User: The target is a Micromonospora flavin reductase, possibly a single domain of it, and the binder is an antibody Fv.

Target: MSVPHTPLRPLWLCRSCAAPWPCAPARLRLLQEYADDRVTLLVHLGGMLHDAAGELHRLHPDDGPTPTQLFTRFLGWAMRSTHPDRVPYPKI

Starting Fv: VH: QVQLQQWGAGLLKPSETLSLTCAVYGGSLSDSDWSWIRQPPGKGLEWIGEIYEDGWIKYNPSLKSRVTMSVDTSKNQFSLKVSSVTAADTAVYFCARVDIEKGGMDVWGKGTTVTVSS VL: QSVLTQPPSASGTPGQRVSISCSGSSSNSELFFVWWYQQLPGTAPKLLIFRDDERPSGVPDRFSGSKSGTSASLAISGLRSEDEADYYCAAIDSRSMSKVFGTGTKVTVL

In silico complex, binder last:
Amino acid sequence: MSVPHTPLRPLWLCRSCAAPWPCAPARLRLLQEYADDRVTLLVHLGGMLHDAAGELHRLHPDDGPTPTQLFTRFLGWAMRSTHPDRVPYPKI
Amino acid sequence: QVQLQQWGAGLLKPSETLSLTCAVYGGSLSDSDWSWIRQPPGKGLEWIGEIYEDGWIKYNPSLKSRVTMSVDTSKNQFSLKVSSVTAADTAVYFCARVDIEKGGMDVWGKGTTVTVSS
Amino acid sequence: QSVLTQPPSASGTPGQRVSISCSGSSSNSELFFVWWYQQLPGTAPKLLIFRDDERPSGVPDRFSGSKSGTSASLAISGLRSEDEADYYCAAIDSRSMSKVFGTGTKVTVL
């Protein structure tokens, strides 16, 4: 039985792969799940970004992720992507 | 079943760049996460970094300034470079598959012994 | 950088139970995602335990993991001569979000 790729709060690591959430499988699932409703996806991720920013700041007040890093992590891939398979690797 | 073959130069002088490659057989780079780990002689394991399935790469903070990991999807290989080596970089270097359900390193290469001369 | 501390050695006679502790400190956080690895002499490590207490297929149930707060433990029941190896815990450092290995424990079967 696989563990779902959902966030372990307050660390915001994927419960399955221990990578920073949203991990690649989570991003692909979210793009597929919200294929016809990108606005609702962005609102959902924005709420999660808000929660993660607060929780990660409390855990790491001096060396946690910056607002720009969190924006890239939670929203950047969803605002630019029009196809689920464009996410896996950074551009060279 | 996935198998890993690794290679690279085993003897280096200080200040040179270590370069290692790991080839994946019986599976695809896109199906898992991938990692490099090292072990100095007679000492414990040290995680170097991990390439996640989505292409994001995370490095050990103490090594981050000197380490580069990369993938070559067309050859089904991933690589490690360590710049400006010193004797402290002498170790056996392992590549490993990280299972995305377990988060653990469940397939390992045989290791490559790297010696940095004094 | 965070360190996961293990005893340097542990020993037992065949059939006994041996326990290995793994202790960490990371910004007042619990240990998360504890793994255990076995390394037989001259070989690469092998995954024994993931997600604190789960065993991969093929790992005997005499290997068991547990976690409590900032510490974790590996127990080997029914100790056998082939269990003589080095054992490493690993976990996520919540500050850096990187994986960290423990200092390692040599298990000797007397």
């Amino acid at each position: 039985m696989s563990v779902p790729h959902t966030p372990l709060r307050p660390l915001w690591l994927c419960r399955s792969c221990a990578a920073p959430w949203p991990c690649a499988p989570a991003r692909l699932r979210l793009l597929q799940e919200y294929a016809d409703d990108r606005v609702t996806l962005l609102v959902h991720l924005g709420g999660m970004l808000h929660d993660a920013a607060g929780e990660l700041h409390r855990l790491h007040p001096d060396d946690g992720p910056t607002p720009t890093q969190l924006f890239t992590r939670f929203l950047g891939w969803a605002m630019r992507s029009t196809h689920p398979d464009r996410v896996p690797y950074p551009k060279i | 079943q996935v198998q890993l073959q690794q290679w690279g130069a085993g003897l280096l002088k200080p200040s040179e760049t270590l370069s290692l490659t790991c080839a994946v057989y019986g599976g695809s780079l896109s199906d898992s996460d991938w990692s490099w780990i090292r072990q100095p002689p007679g000492k414990g394991l040290e995680w170097i970094g991990e390439i996640y399935e989505d292409g994001w790469i995370k490095y050990n903070p103490s090594l981050k300034s000197r380490v580069t990991m990369s993938v070559d999807t067309s050859k089904n290989q991933f690589s490690l470079k360590v710049s400006s080596v010193t004797a402290a970089d002498t170790a056996v270097y392992f590549c490993a598959r990280v299972d995305i359900e377990k988060g653990g390193m469940d397939v390992w290469g045989k290791g490559t012994t790297v010696t940095v001369s004094s | 950088q965070s360190v996961l501390t293990q005893p340097p050695s542990a020993s037992g006679t065949p059939g006994q139970r041996v326990s290995i502790s793994c202790s960490g400190s990371s910004s007042n956080s619990e240990l998360f995602f504890v793994w255990w690895y076995q390394q037989l002499p001259g070989t690469a490590p092998k995954l024994l335990i993931f997600r604190d207490d789960e065993r991969p297929s093929g790992v005997p149930d005499r290997f068991s993991g547990s976690k409590s707060g900032t510490s974790a433990s590996l127990a080997i029941s029914g100790l056998r001569s082939e269990d003589e190896a080095d054992y490493y815990c690993a976990a996520i450092d919540s500050r850096s979000m990187s994986k960290v290995f423990g200092t390692g424990t040599k298990v000797t079967v007397l």

What is the site like?

Model: It combines loops, mostly near the target's N-terminus, with parts of its helices. All structures here are models, and the binding effects estimated from them have not been tested experimentally. HC and LC mark the antibody's heavy and light chains, numbered sequentially along each.

User: What does HC p.Gly103Ile do in CDR-H3?

Model: Predicted binding is reduced. Neither version has a reliable placement on the target, so contacts cannot explain why. The start remains the parent sequence, meaning the best design so far.

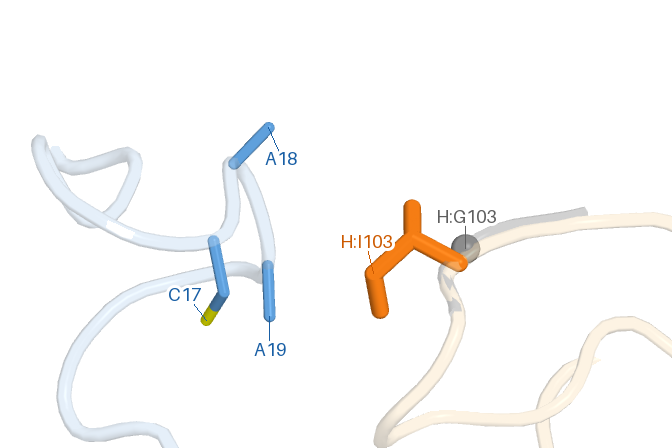
HC p.Gly103Ile overlaid near target Cys17, Ala18 and Ala19, with the old residue gray, the new orange and the target blue. Only one of the repeated predictions is pictured each time, with dashes for its possible hydrogen bonds; only those that persist from model to model count as bonds in the text.

User: And LC p.Phe32Gly in CDR-L1?

Model: It underperforms in silico, so LC Phe32 stays. The mutation removes an aromatic side chain, but both models are too uncertain to show what it touches.

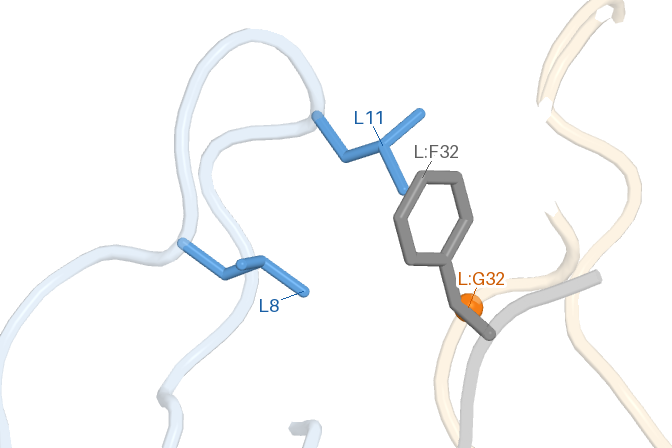
LC p.Phe32Gly beside target Leu8 and Leu11.

User: How about HC p.Tyr52Asn in CDR-H2?

Model: This comes out behind in the prediction. A small amide replaces the ring, again without a dependable binding mode to interpret. The tyrosine is retained.

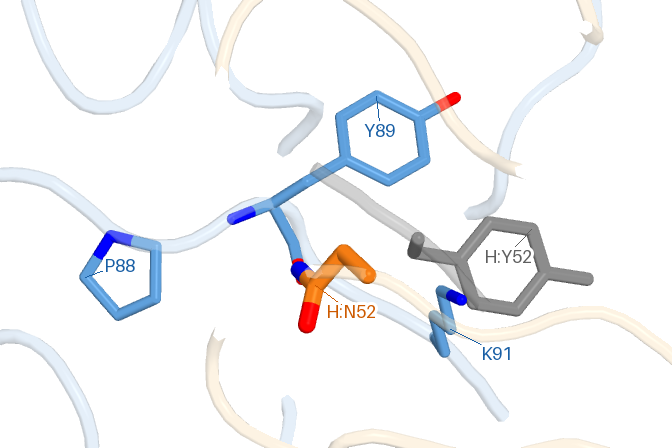
HC p.Tyr52Asn overlaid near target Pro88, Tyr89 and Lys91.

User: What about HC p.Trp56Ile in the same loop?

Model: Predicted binding is improved, and this becomes the parent sequence. The antibody now takes a defined position, with HC Ile56 against target Pro20 and Arg73. A compact aliphatic group may fit where the bulky indole does not.

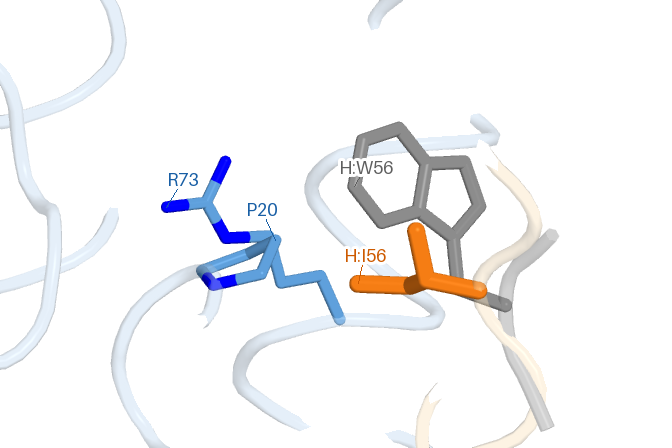
HC p.Trp56Ile overlaid near target Pro20 and Arg73.

User: How does nearby HC p.Glu53Asn fare?

Model: Predicted binding is essentially unchanged, so the glutamate stays. It rests against target Ala24 and Tyr89, which the shorter asparagine only grazes, suggesting that this packing contributes little here.

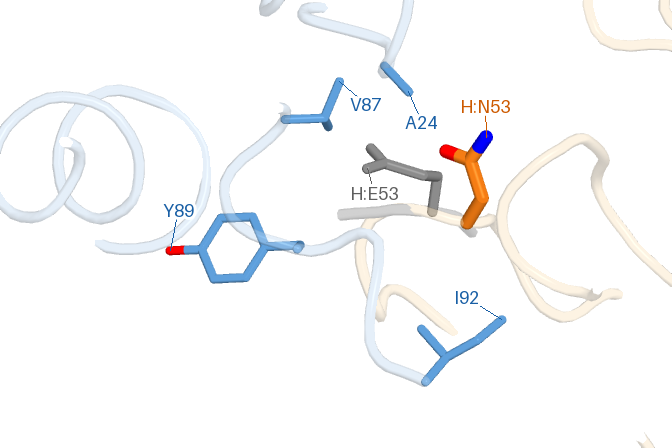
HC p.Glu53Asn with target Ala24, Val87, Tyr89 and Ile92.

User: What happens with HC p.Gly55Ala + p.Gly103Asn?

Model: The pair is strongly disfavored by the calculation and is dropped. In the parent sequence, HC Gly55 brushes target Tyr89 and Pro90, and HC Gly103 brushes target Cys17. With both replaced, the placement becomes uncertain. Crowding or backbone strain is plausible, but this trial cannot separate the mutations.

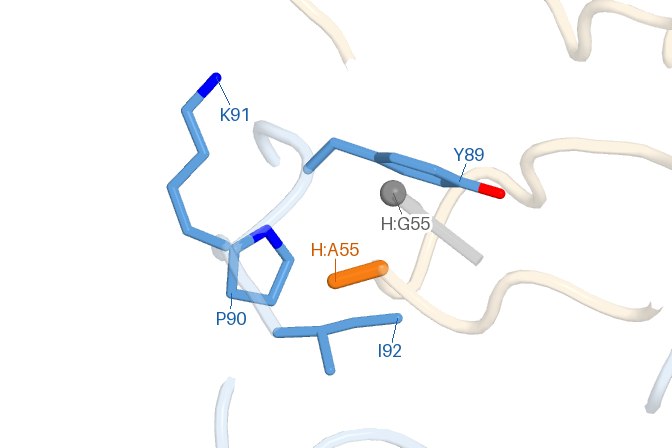
HC p.Gly55Ala with target Tyr89, Pro90, Lys91 and Ile92.

User: And HC p.Asp54Leu + p.Gly55Glu in CDR-H2?

Model: This pair comes out far ahead in the prediction, and both are carried forward. HC Asp54's salt bridge to target Arg27 disappears, and the leucine finds no lasting partner. HC Glu55, however, lies against target Thr72 and pairs with Arg80.

The antibody also shifts, and HC Glu53 now forms a salt bridge to target Arg27 and a hydrogen bond to the Ala24 backbone. HC Ile56 leaves target Pro20, and HC Glu101 loses its backbone hydrogen bond to target Ser16. Better pairing of acids with arginines may explain the gain, though neither mutation can be credited alone.

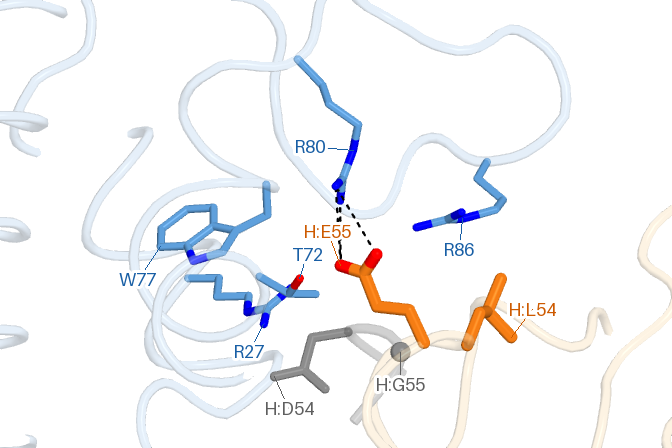
HC p.Asp54Leu + p.Gly55Glu overlaid near target Arg27, Thr72 and Arg80.

User: What does LC p.Ser94Val do in CDR-L3?

Model: It comes out level in the prediction and is not kept. Valine presses against target Leu11, which serine only skims. LC Phe32 trades target Leu11 for Leu13 and Ala18, while LC Phe33 trades target Leu8 and Arg15 for Ser16, so gains and losses may cancel.

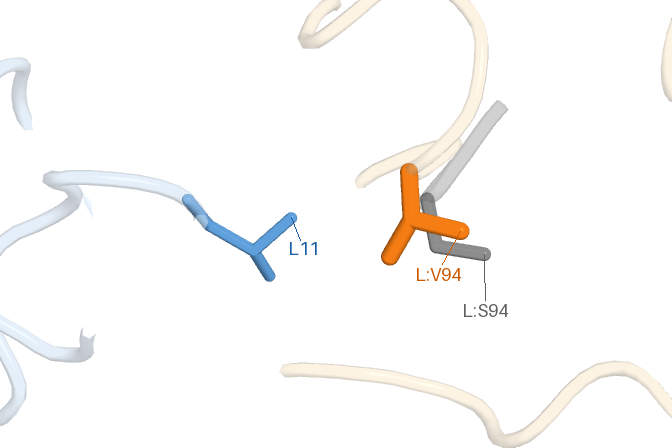
LC p.Ser94Val beside target Leu11.

User: How about HC p.Gly103Leu?

Model: Predicted binding is sharply reduced, so glycine stays. Its light touch on target Cys17 gives way to a complex with no reliable arrangement. Together with the earlier replacements here, this suggests that CDR-H3 has little room for a side chain at this position.

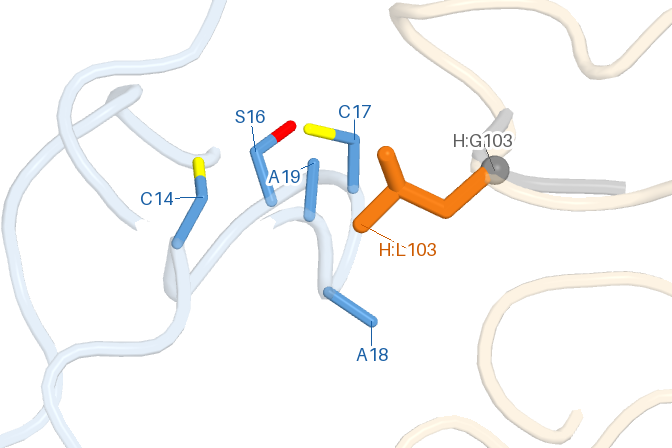
HC p.Gly103Leu overlaid on the parent sequence's pose near target Cys14, Ser16, Cys17 and Ala18.

User: And next door, HC p.Lys102Asn?

Model: It outperforms the parent sequence in silico and takes its place. Lysine has no consistent target contact, whereas asparagine sits lightly by target Ser16 and Cys17. HC Glu101 regains its backbone hydrogen bond to target Ser16, perhaps because a shorter, neutral neighbor lets the loop settle.

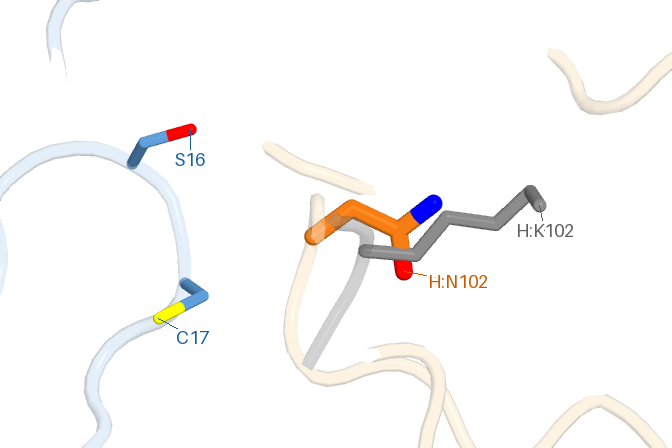
HC p.Lys102Asn beside target Ser16 and Cys17.

User: What about HC p.Glu53Leu?

Model: The calculation has no real preference, and glutamate remains. Leucine gives up the salt bridge to target Arg27 and the hydrogen bond to Ala24, but nestles against both residues and Cys23. Nonpolar packing may offset the lost polar bonds.

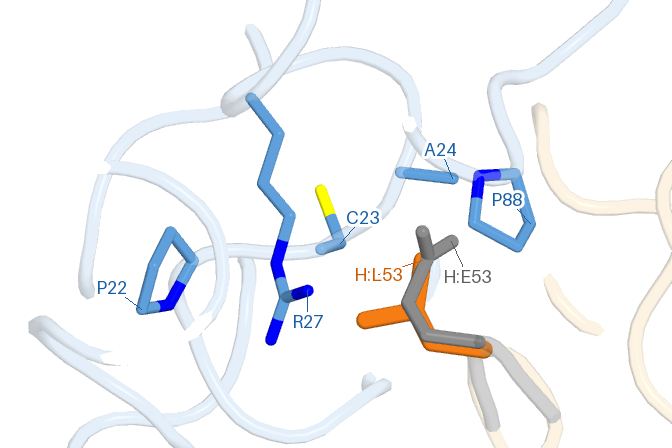
HC p.Glu53Leu with target Cys23, Ala24 and Arg27.

User: How does LC p.Glu54Leu fare in CDR-L2?

Model: Predicted binding is about the same, so it is not adopted. Glutamate only just reaches target Met1 and Val3, and leucine makes no stable contact. The position appears peripheral.

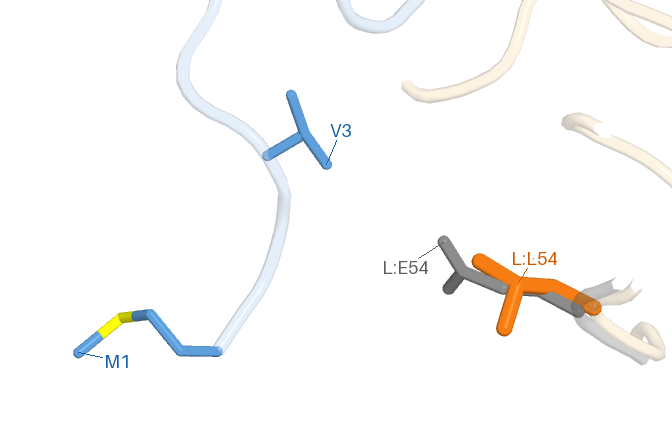
LC p.Glu54Leu near target Met1 and Val3.

User: What happens with HC p.Tyr52His?

Model: It is disfavored by the calculation, and tyrosine stays. Both rings lie against target Ala19 and Pro20, but HC Glu55 loses a salt bridge that it makes by this stage with target Arg27. The larger tyrosine may help position CDR-H2, which would also fit the asparagine result.

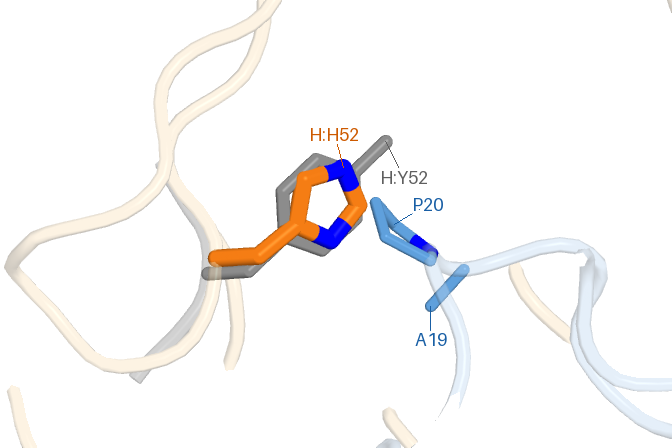
HC p.Tyr52His beside target Ala19 and Pro20.

User: And HC p.Glu53Asn on the current parent sequence?

Model: This time it comes out ahead in the prediction and is kept. Asparagine loses the salt bridge but preserves the hydrogen bond to the target's Ala24 backbone and the packing against Ala24 and Arg27. HC Ile56 also gains contact with target Thr72. With HC Glu55 now pairing with target Arg27, a second acid may be unnecessary, which could explain the difference from the earlier trial.

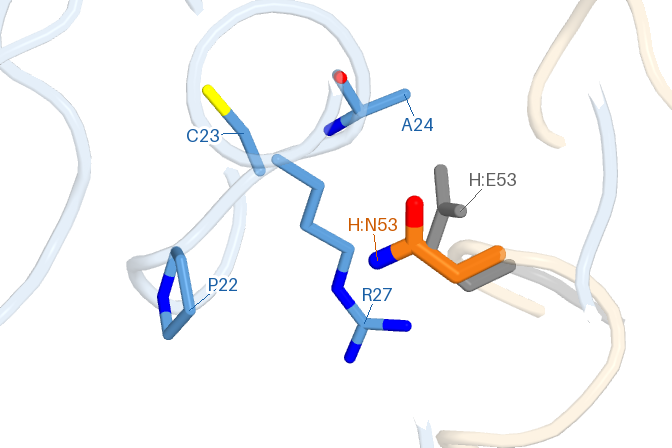
HC p.Glu53Asn with target Pro22, Cys23, Ala24 and Arg27.

User: What does HC p.Ile56Phe do?

Model: It underperforms in silico, so isoleucine stays. The ring meets target Pro20 instead of Thr72 and Arg73, while HC Glu55 loses target Thr72 and HC Lys58 loses target Pro20. As with tryptophan, aromatic bulk seems to fit poorly.

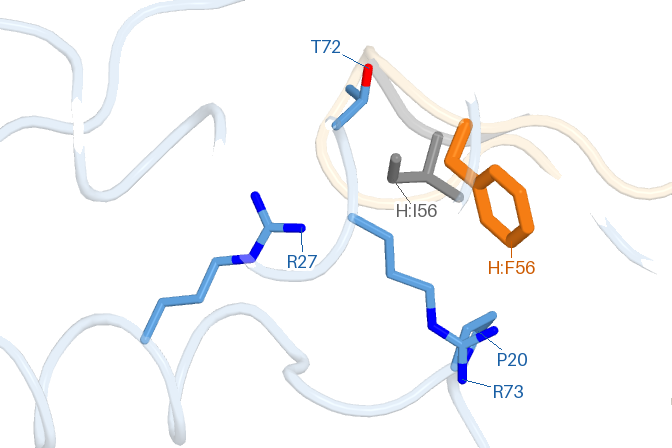
HC p.Ile56Phe with target Pro20, Arg27, Thr72 and Arg73.

User: How about HC p.Asn53Trp + p.Asn102Leu?

Model: The pair falls far behind in the prediction and is discarded. Tryptophan adds contact with target Leu28 but loses the hydrogen bond to Ala24, and leucine loses the light contact with target Ser16 and Cys17. HC Ile56 leaves target Thr72, HC Lys58 leaves target Pro20, and HC Glu101's backbone bond to target Ser16 breaks. The lost hydrogen bonds may matter, but each mutation's share is unknown.

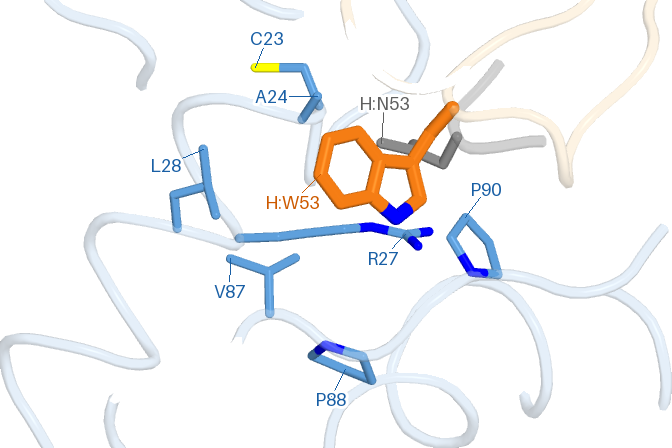
HC p.Asn53Trp with target Cys23, Ala24, Arg27 and Leu28.

User: Which design is best overall?

Model: It carries HC p.Glu53Asn + p.Asp54Leu + p.Gly55Glu + p.Trp56Ile + p.Lys102Asn, with the LC unchanged. It far outperforms the start in silico and has a confidently modeled interface.

Its sequence: VH: QVQLQQWGAGLLKPSETLSLTCAVYGGSLSDSDWSWIRQPPGKGLEWIGEIYNLEIIKYNPSLKSRVTMSVDTSKNQFSLKVSSVTAADTAVYFCARVDIENGGMDVWGKGTTVTVSS VL: QSVLTQPPSASGTPGQRVSISCSGSSSNSELFFVWWYQQLPGTAPKLLIFRDDERPSGVPDRFSGSKSGTSASLAISGLRSEDEADYYCAAIDSRSMSKVFGTGTKVTVL

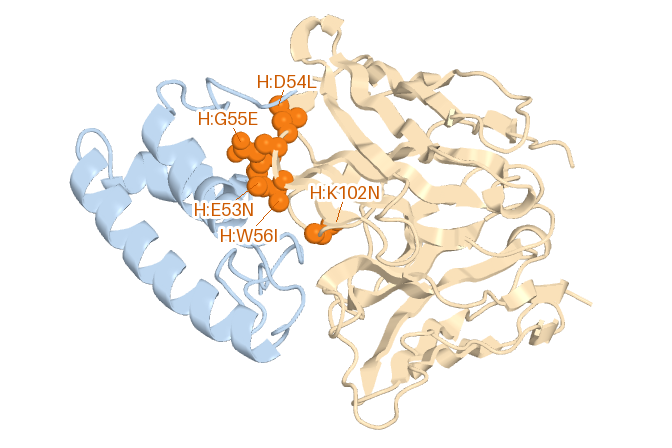
The final complex, with the target pale blue, the antibody pale orange and side chains that differ from the start as orange spheres.

User: What does this target want from a binder?

Model: The predictions favor a CDR-H2 with tyrosine at HC 52 against target Ala19 and Pro20, and a small amide at HC 53 bonding to the target's Ala24 backbone. They also favor an acid at HC 55 near target Arg27, introduced only alongside HC Leu54, and a branched aliphatic residue at HC 56 against target Thr72 and Arg73.

In the modeled CDR-H3, HC Ile100 covers target Ala24 and Pro25, and HC Glu101 bonds to target His5 and Ser16, with a small polar residue preferred at HC 102. LC Phe32, Phe33, Trp35, Ile92 and Met97 cover the target's hydrophobic patch of Leu8, Leu11, Leu13 and Ala18, while LC Arg51 bonds to target Ser16. Most of these positions are not probed by mutation.

The predictions argue against replacing HC Gly103, shrinking HC Tyr52, removing the ring of LC Phe32, or placing an aromatic residue at HC 56.